# An antibody Fv against a Bacillota core-binding domain

An arginine near the target's N-terminus meets both chains of the starting antibody, forming a salt bridge with the heavy chain and a backbone hydrogen bond with the light. The target is a core-binding (CB) domain-containing protein from a Bacillota bacterium. All structures and binding outcomes here are computed, and none is measured.

Target sequence: MTVRGKVHFLTAYIEFLLDEGIKSEEYYLADASRFLRFLLTRVEQGDVQAFVEKFSPSYQKRLRRTLRKFYTFARKELQITNKVLEEI

Starting Fv: VH: EVKLEESGGGLVQPGRSMKLSCVASGFPFSLFPMNWVRQSPEKGLEWIAQILTKVFNYETYYSDSVKGRFTISRDDSKSSVYLQMKNLRSEDMGIYYCTWESFKGLNWGQGTSVTVSS VL: DVVMTQTPLSLPVSLGDQASISCRSSQSVQNIFGLIFLHWYLQKPGQSPKLLIHRVSNRASGVPDRFSGSGSGTDFTLKISRVEAEDLGVYFCSQDQHLPITFGGGTKLELK

Predicted starting complex, target first:
């Protein structure tokens, strides 16, 4: 994904979070940015559970919440269909 | 209510410098890219420069027509974006808009006029 | 650079007419997910441009349903079903899939 594509993706995600009433939650954006590389290159071949399980238990809980919101957004606004929400 | 208020335009002689400012309110400014776009009768609407957000290390991009002469910057603590214009030419004359960039396209200020005249 | 070509440059109408404005991009403005980053702006006299339609067919908030957008590939159309006096001004198409962000030359909707 190009820089321009990443800008669009993250901007759409920010607007989705703001529409949901979530304000100034910069860690959602940082988590989404980290995951975006995984999504674009490896999602069909990767295990989202294995990715999440590499982190501390406290961060895993936050990351799962972030990923649920991110893939809910992706399904609703970008019409991306995958099984990630079923895995988490 | 979202507001973008440009300032700093006016009359300037060719070869001189001018700095435009834009103050934003009503949205989380630091999370969105900012652009400058100018409008002239000869060239219509012309994108000039963009500055990205902290996640992108504040990367900047310029149109070829201004590269090396113009510098875009931002101060997130003041919700402000700037355009430093050096070595101004007659073809730089026009109305300069700051814009914030959303997934739905550009959101425009009211513009500030730049006149380049001897 | 993506060249945006609008036709016509001037569109004289009577109030109540239908209006149709064409925009063509010199290359695709579609992202990898199939979303098309083609927008329409209206600039009324003495004002800055304001968003009218985003991503081909989505009306901005407060835009009446007499405005509709359509298109695919590189060919896009804005239609106004019944022109009202408040619709007069210059319409621009724009793409922001690629840098530089580029704009059409504008279509002036004006009374006959």

Antibody residues carry H: for heavy or L: for light, and target residues have no prefix. Numbering is sequential along each chain. Each step modifies the incumbent, the best design so far, and is compared with it. Changes carry forward only when the variant becomes the incumbent.

## Around the light-chain edge

Is there any binding penalty from L:Leu35→Trp, where the leucine rests against target Leu78?

Prediction: Yes, a penalty. The tryptophan keeps Leu78 and adds Ala12, while H:Phe103 trades His8 for Thr11 and H:Lys104 gains a salt bridge to Asp19. The bulky ring may disturb its neighbours more than these additions repay.

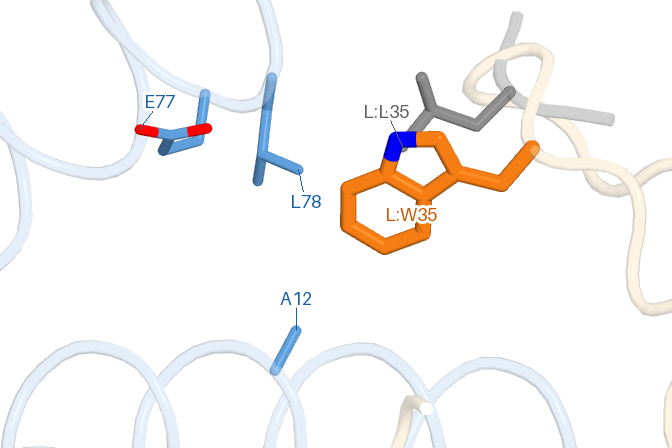
L:Leu35→Trp is shown with the old side chain gray, the new one orange, and target Ala12, Glu77 and Leu78 blue. In every panel, a dashed line is a polar contact in that particular model; a bond that most other predictions lack is treated as absent in the text.

Is L:Ile32→Glu harmful or helpful, given that the isoleucine only grazes Met1?

Prediction: Helpful, apparently, and this variant becomes the incumbent. The glutamate also just brushes Met1, while H:Leu31 gains contact with Glu26. A charged group may suit this peripheral position, but the contacts offer no clear explanation.

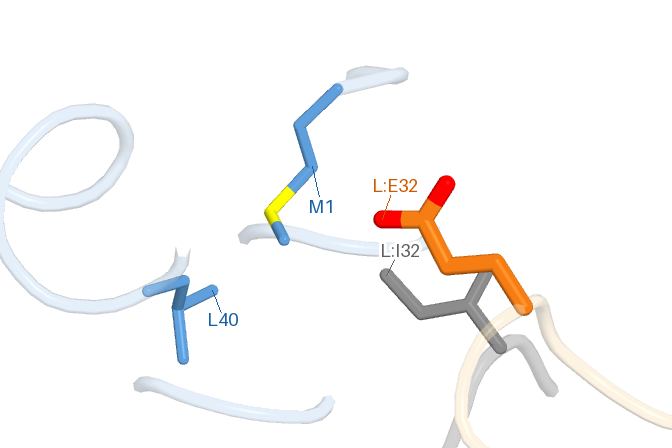
L:Ile32→Glu appears with target Met1 and Leu40.

Does the antibody bind better with H:Glu59→Ile and L:Arg55→Trp, at two positions lacking steady target contact?

Prediction: No, worse. Neither new side chain settles on the target, although H:Ser102 gains a hydrogen bond to Glu15. Replacing charges with greasy groups that find no partner may be the cost.

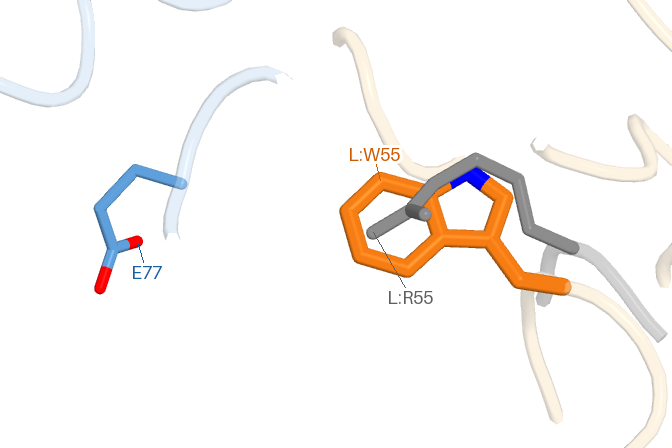
L:Arg55→Trp is shown with target Glu77.

## The helical face and the arginine

Is the variant with H:Leu31→Glu and L:Phe33→Gly a stronger binder? The leucine, in CDR-H1, touches Ile14, Glu25 and Glu26; the phenylalanine, in CDR-L1, covers Met1, Phe9 and Leu40.

Prediction: No, it is weaker. H:Glu31 meets Ile14 and Leu29, but L:Gly33 has no lasting contact. Either the missing ring or an acid placed near target glutamates could be responsible.

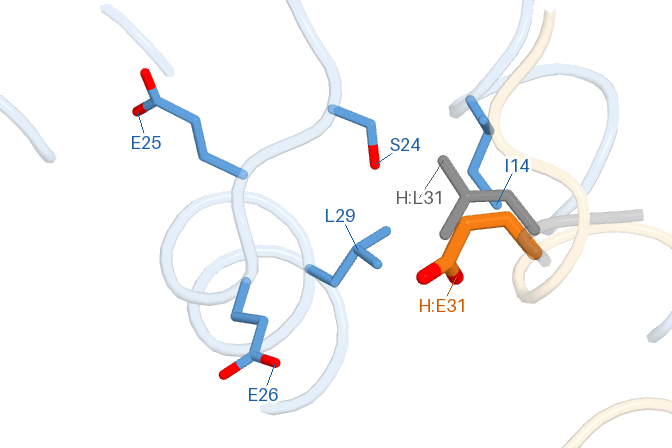
H:Leu31→Glu appears with target Ile14, Glu25, Glu26 and Leu29.

How does H:Val55→Ile affect binding, where the CDR-H2 valine lies against Leu29 and Ser33?

Prediction: The effect is about neutral, so the incumbent stays. Isoleucine keeps Ser33 and exchanges Leu29 for Leu10, while H:Leu31 loses Glu26. One hydrophobic contact seems to stand in for another.

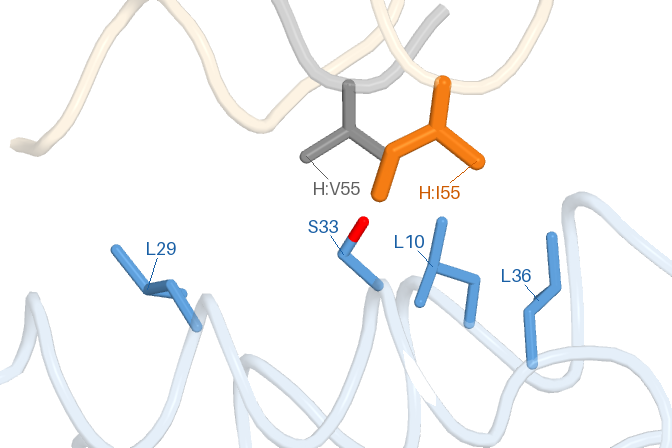
H:Val55→Ile is drawn with target Leu10, Leu29 and Ser33.

Is there any penalty from H:Leu31→Val with H:Glu101→Asn? The leucine contacts Ile14, Glu25 and Glu26, and the CDR-H3 glutamate forms the salt bridge with Arg4.

Prediction: Yes, a penalty. The shorter valine retains only Ile14, and the asparagine merely skims Arg4 and Thr11. A new hydrogen bond from H:Gln50 to Arg4 probably cannot make up for losing both packing and a charge pair.

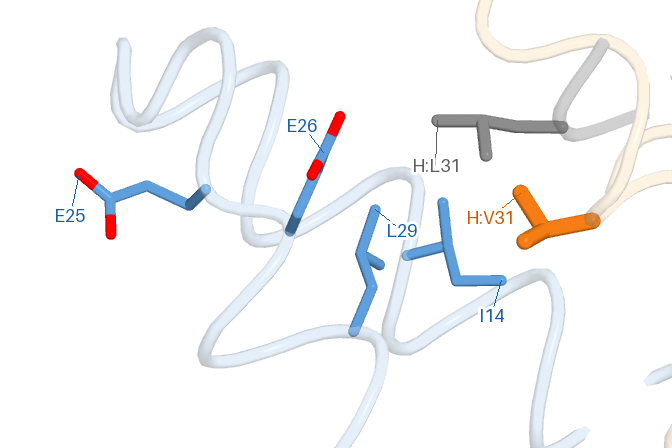
H:Leu31→Val is shown with target Ile14, Glu25, Glu26 and Leu29.

Is H:Leu31→Phe with L:Phe33→Gly harmful or helpful? These replace the leucine on Ile14, Glu25 and Glu26 and the ring on Met1, Phe9 and Leu40.

Prediction: Harmful, apparently. H:Phe31 reaches Ile14 and Leu29, while the glycine again leaves its patch uncovered. Both glycine variants lose, which casts suspicion on that change, though neither isolates it.

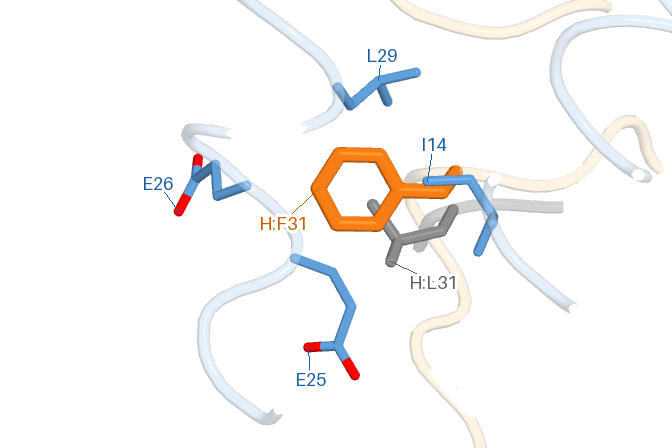
H:Leu31→Phe appears with target Ile14, Glu25, Glu26 and Leu29.

Does the antibody bind better with H:Leu52→Arg and L:Asp96→Tyr? The leucine sits on Val7, and the CDR-L3 aspartate makes backbone hydrogen bonds with Arg4 and His8.

Prediction: No, worse. The tyrosine preserves those bonds and leans on His8, which H:Phe103 releases. H:Arg52 still touches Val7 but brings positive charge close to Arg4, so repulsion is a plausible contributor.

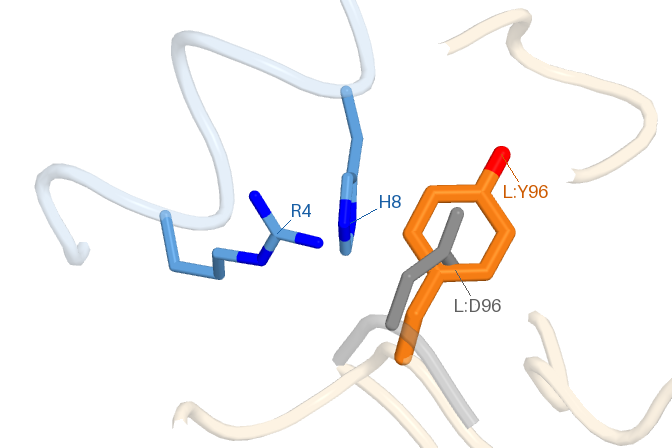
L:Asp96→Tyr is drawn with target Arg4 and His8.

Is the H:Phe32→Trp variant a stronger binder, given that the phenylalanine spans Ile14, Glu15 and Leu18?

Prediction: No, it binds about as well and is not kept. The tryptophan holds Ile14 and Glu15 but swaps Leu18 for Thr11, apparently shifting the packing without improving it.

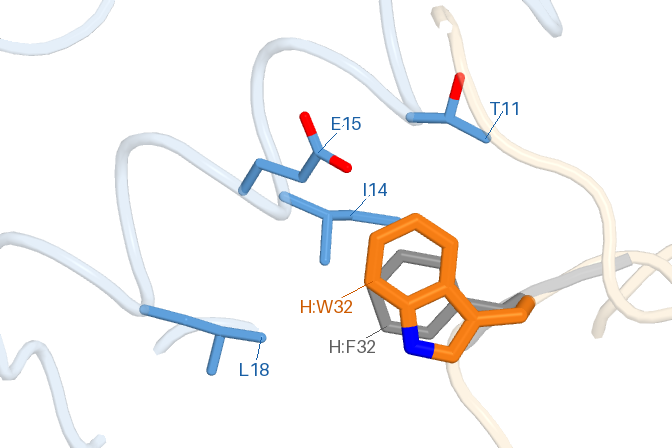
H:Phe32→Trp is shown with target Thr11, Ile14, Glu15 and Leu18.

## The hydrophobic patches under CDR-L1, CDR-H1 and CDR-H2

What is the effect of L:Asn31→Tyr, where the asparagine has no consistent target partner?

Prediction: Neutral; binding is essentially unaltered, and the incumbent stays. The tyrosine finds Gly5 and Phe9, but L:Phe33 loses Met1, H:Phe103 loses Leu78 and H:Leu31 loses Glu26. Gains and losses may cancel.

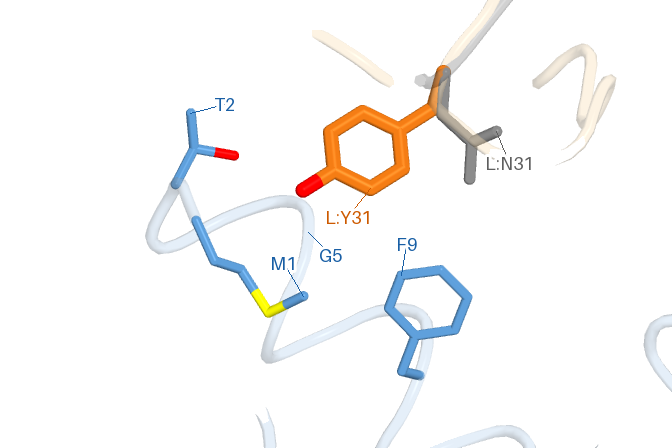
L:Asn31→Tyr appears with target Met1, Gly5 and Phe9.

Is there any penalty from H:Leu31→Trp with H:Val55→Ile? The leucine meets Ile14, Glu25 and Glu26, and the valine meets Leu29 and Ser33.

Prediction: None; it is a bonus, and both changes enter the incumbent. The tryptophan spreads across Ile14, Lys23, Ser24 and Leu29, the isoleucine touches Leu29, and H:Ser102 hydrogen-bonds to Glu15. Since H:Val55→Ile alone is neutral, the broad ring probably supplies the gain, perhaps in cooperation with the isoleucine.

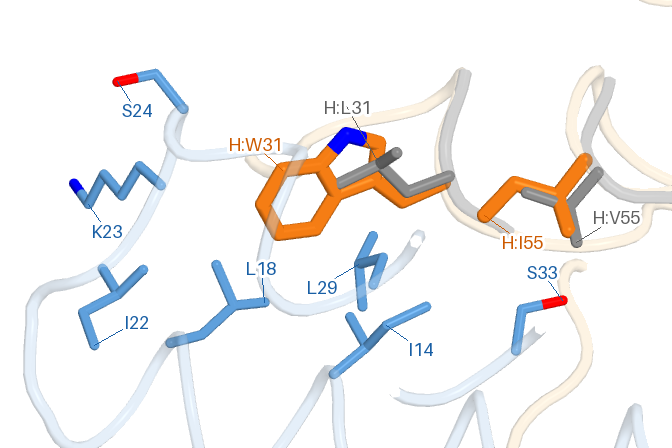
H:Leu31→Trp and H:Val55→Ile are drawn with target Ile14, Lys23, Ser24, Leu29 and Ser33.

Is H:Leu52→His with L:Phe37→Pro harmful or helpful, where the leucine contacts Val7 and the phenylalanine contacts His8?

Prediction: Very harmful, apparently. Both contacts persist, and L:Glu32 even gains hydrogen bonds to Thr2, so the contacts do not explain the large drop. Proline may strain the backbone, or polar histidine may suit Val7 poorly.

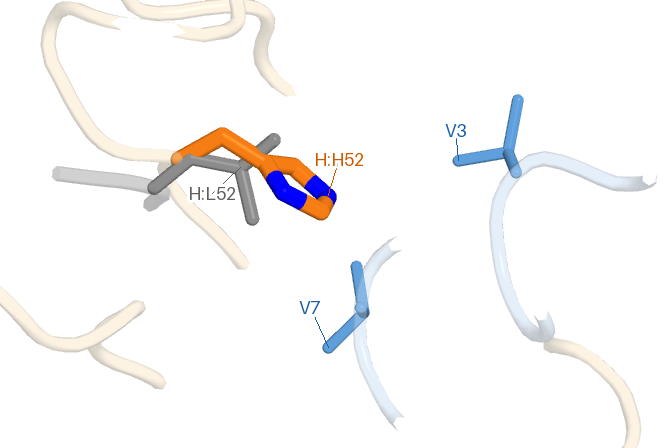
H:Leu52→His is shown with target Val3 and Val7.

Does the antibody bind better with L:Phe33→Tyr and L:Phe37→Trp? The first phenylalanine covers Met1, Phe9 and Leu40, and the second lies against His8.

Prediction: No, worse. The tyrosine keeps Met1 but leaves Phe9 and Leu40 for Ile80. The tryptophan stays on His8, which H:Phe103 loses. An extra hydroxyl or a larger ring may fit this surface less well.

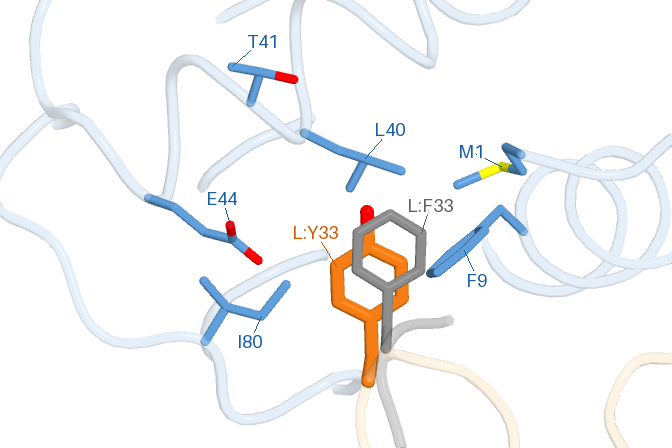
L:Phe33→Tyr appears with target Met1, Phe9, Leu40 and Ile80.

Is the variant with H:Phe56→Trp and H:Ser102→Thr a stronger binder? The phenylalanine nestles among Val3, Lys6, Val7 and Leu10, while the serine touches and hydrogen-bonds to Glu15.

Prediction: No, it is far weaker. The complex cannot be modelled reliably, so there are no new contacts to interpret. Both changes add bulk, and crowding at either site is only a guess.

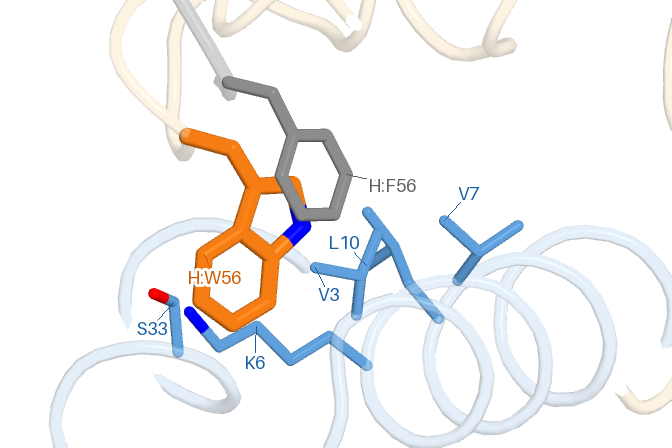
H:Phe56→Trp is drawn with target Val3, Lys6, Val7 and Leu10.

What does H:Pro28→Leu do to binding, where the proline rests on Leu18?

Prediction: The effect is unfavourable; binding suffers. The leucine scarcely reaches Leu18 and Leu29, H:Trp31 loses Lys23 and Ser24, and H:Phe32 loses Leu18. Proline's rigidity probably helps CDR-H1 present its aromatic rings.

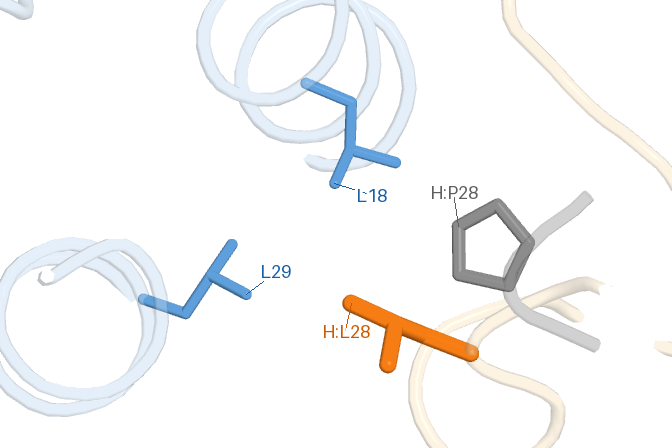
H:Pro28→Leu is shown with target Leu18 and Leu29.

## Around CDR-H3

Is there any penalty from H:Phe103→Gln? The phenylalanine contacts His8, Ala12 and Leu78 and makes a backbone hydrogen bond with Thr11.

Prediction: Yes, a penalty. Glutamine lies against Thr11 and Ala12, and the backbone bond moves to Glu15. It seems to surrender the ring's packing without gaining a side-chain hydrogen bond in return.

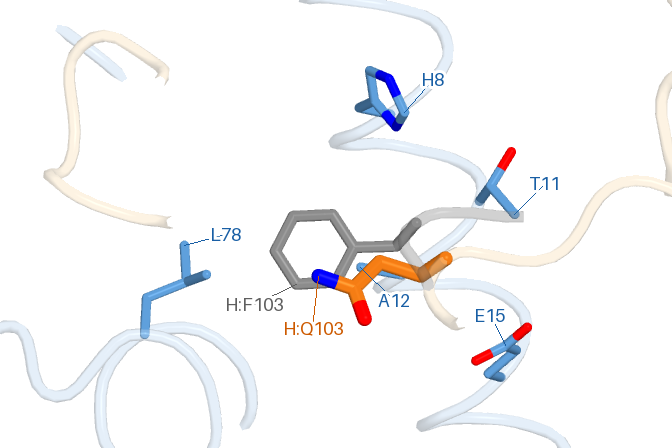
H:Phe103→Gln appears with target His8, Thr11, Ala12, Glu15 and Leu78.

Is H:Trp31→Tyr with H:Phe103→Ser harmful or helpful? The tryptophan covers Ile14, Lys23, Ser24 and Leu29, and the phenylalanine covers His8, Ala12 and Leu78.

Prediction: Helpful, apparently, and both changes enter the incumbent. The tyrosine meets Ile14, Glu25 and Leu29. The serine touches Thr11 and Ala12 and bonds to Glu15 through both backbone and side chain, while H:Ser102 gives up its own bond there. The hydroxyl may provide what glutamine does not, but the tyrosine could equally account for the gain.

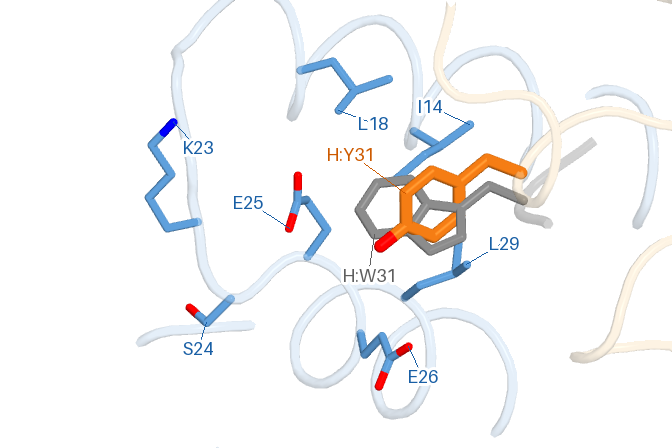
H:Trp31→Tyr is drawn with target Ile14, Lys23, Ser24, Glu25 and Leu29.

## The whole interface

The best design overall carries H:Leu31→Tyr, H:Val55→Ile, H:Phe103→Ser and L:Ile32→Glu. It is predicted to bind far better than the start, with moderate confidence in the modelled interface.

Final Fv: VH: EVKLEESGGGLVQPGRSMKLSCVASGFPFSYFPMNWVRQSPEKGLEWIAQILTKIFNYETYYSDSVKGRFTISRDDSKSSVYLQMKNLRSEDMGIYYCTWESSKGLNWGQGTSVTVSS VL: DVVMTQTPLSLPVSLGDQASISCRSSQSVQNEFGLIFLHWYLQKPGQSPKLLIHRVSNRASGVPDRFSGSGSGTDFTLKISRVEAEDLGVYFCSQDQHLPITFGGGTKLELK

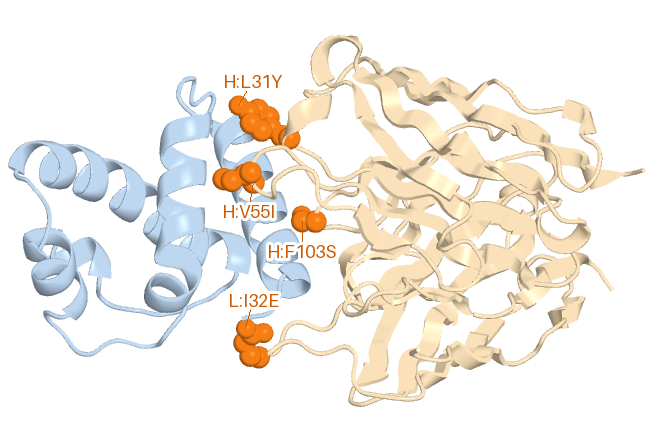
The final complex shows the target in pale blue and the antibody in pale orange, with side chains that differ from the start as orange spheres.

What does this target want from a binder? The predictions favour hydrophobic packing along its first helix, with polar partners for Arg4 and Glu15. Arg4 pairs with acidic H:Glu101, rests against L:Leu99 and, like His8, has a backbone hydrogen bond with L:Asp96. Glu15 accepts a hydrogen bond from little H:Ser103.

For packing, they favour aliphatic H:Leu52 on Val7 and phenylalanine rings nearby: H:Phe56 on Lys6, Val7 and Leu10, L:Phe37 on His8, and L:Phe33 on Phe9. CDR-H1 fares best with rigid H:Pro28 on Leu18, an aromatic at H:32, and tyrosine or tryptophan at H:31 bridging Ile14 and Leu29. Valine and isoleucine both serve at H:55, and glutamate is preferred to isoleucine at peripheral L:32.

The predictions disfavour tryptophan at L:35, leucine at H:28 and glutamine at H:103. Less certainly, because these changes come in pairs, they also argue against removing Arg4's acidic partner, placing positive charge beside it, replacing the rings at H:56, L:33 or L:37, and adding greasy side chains that never reach the target.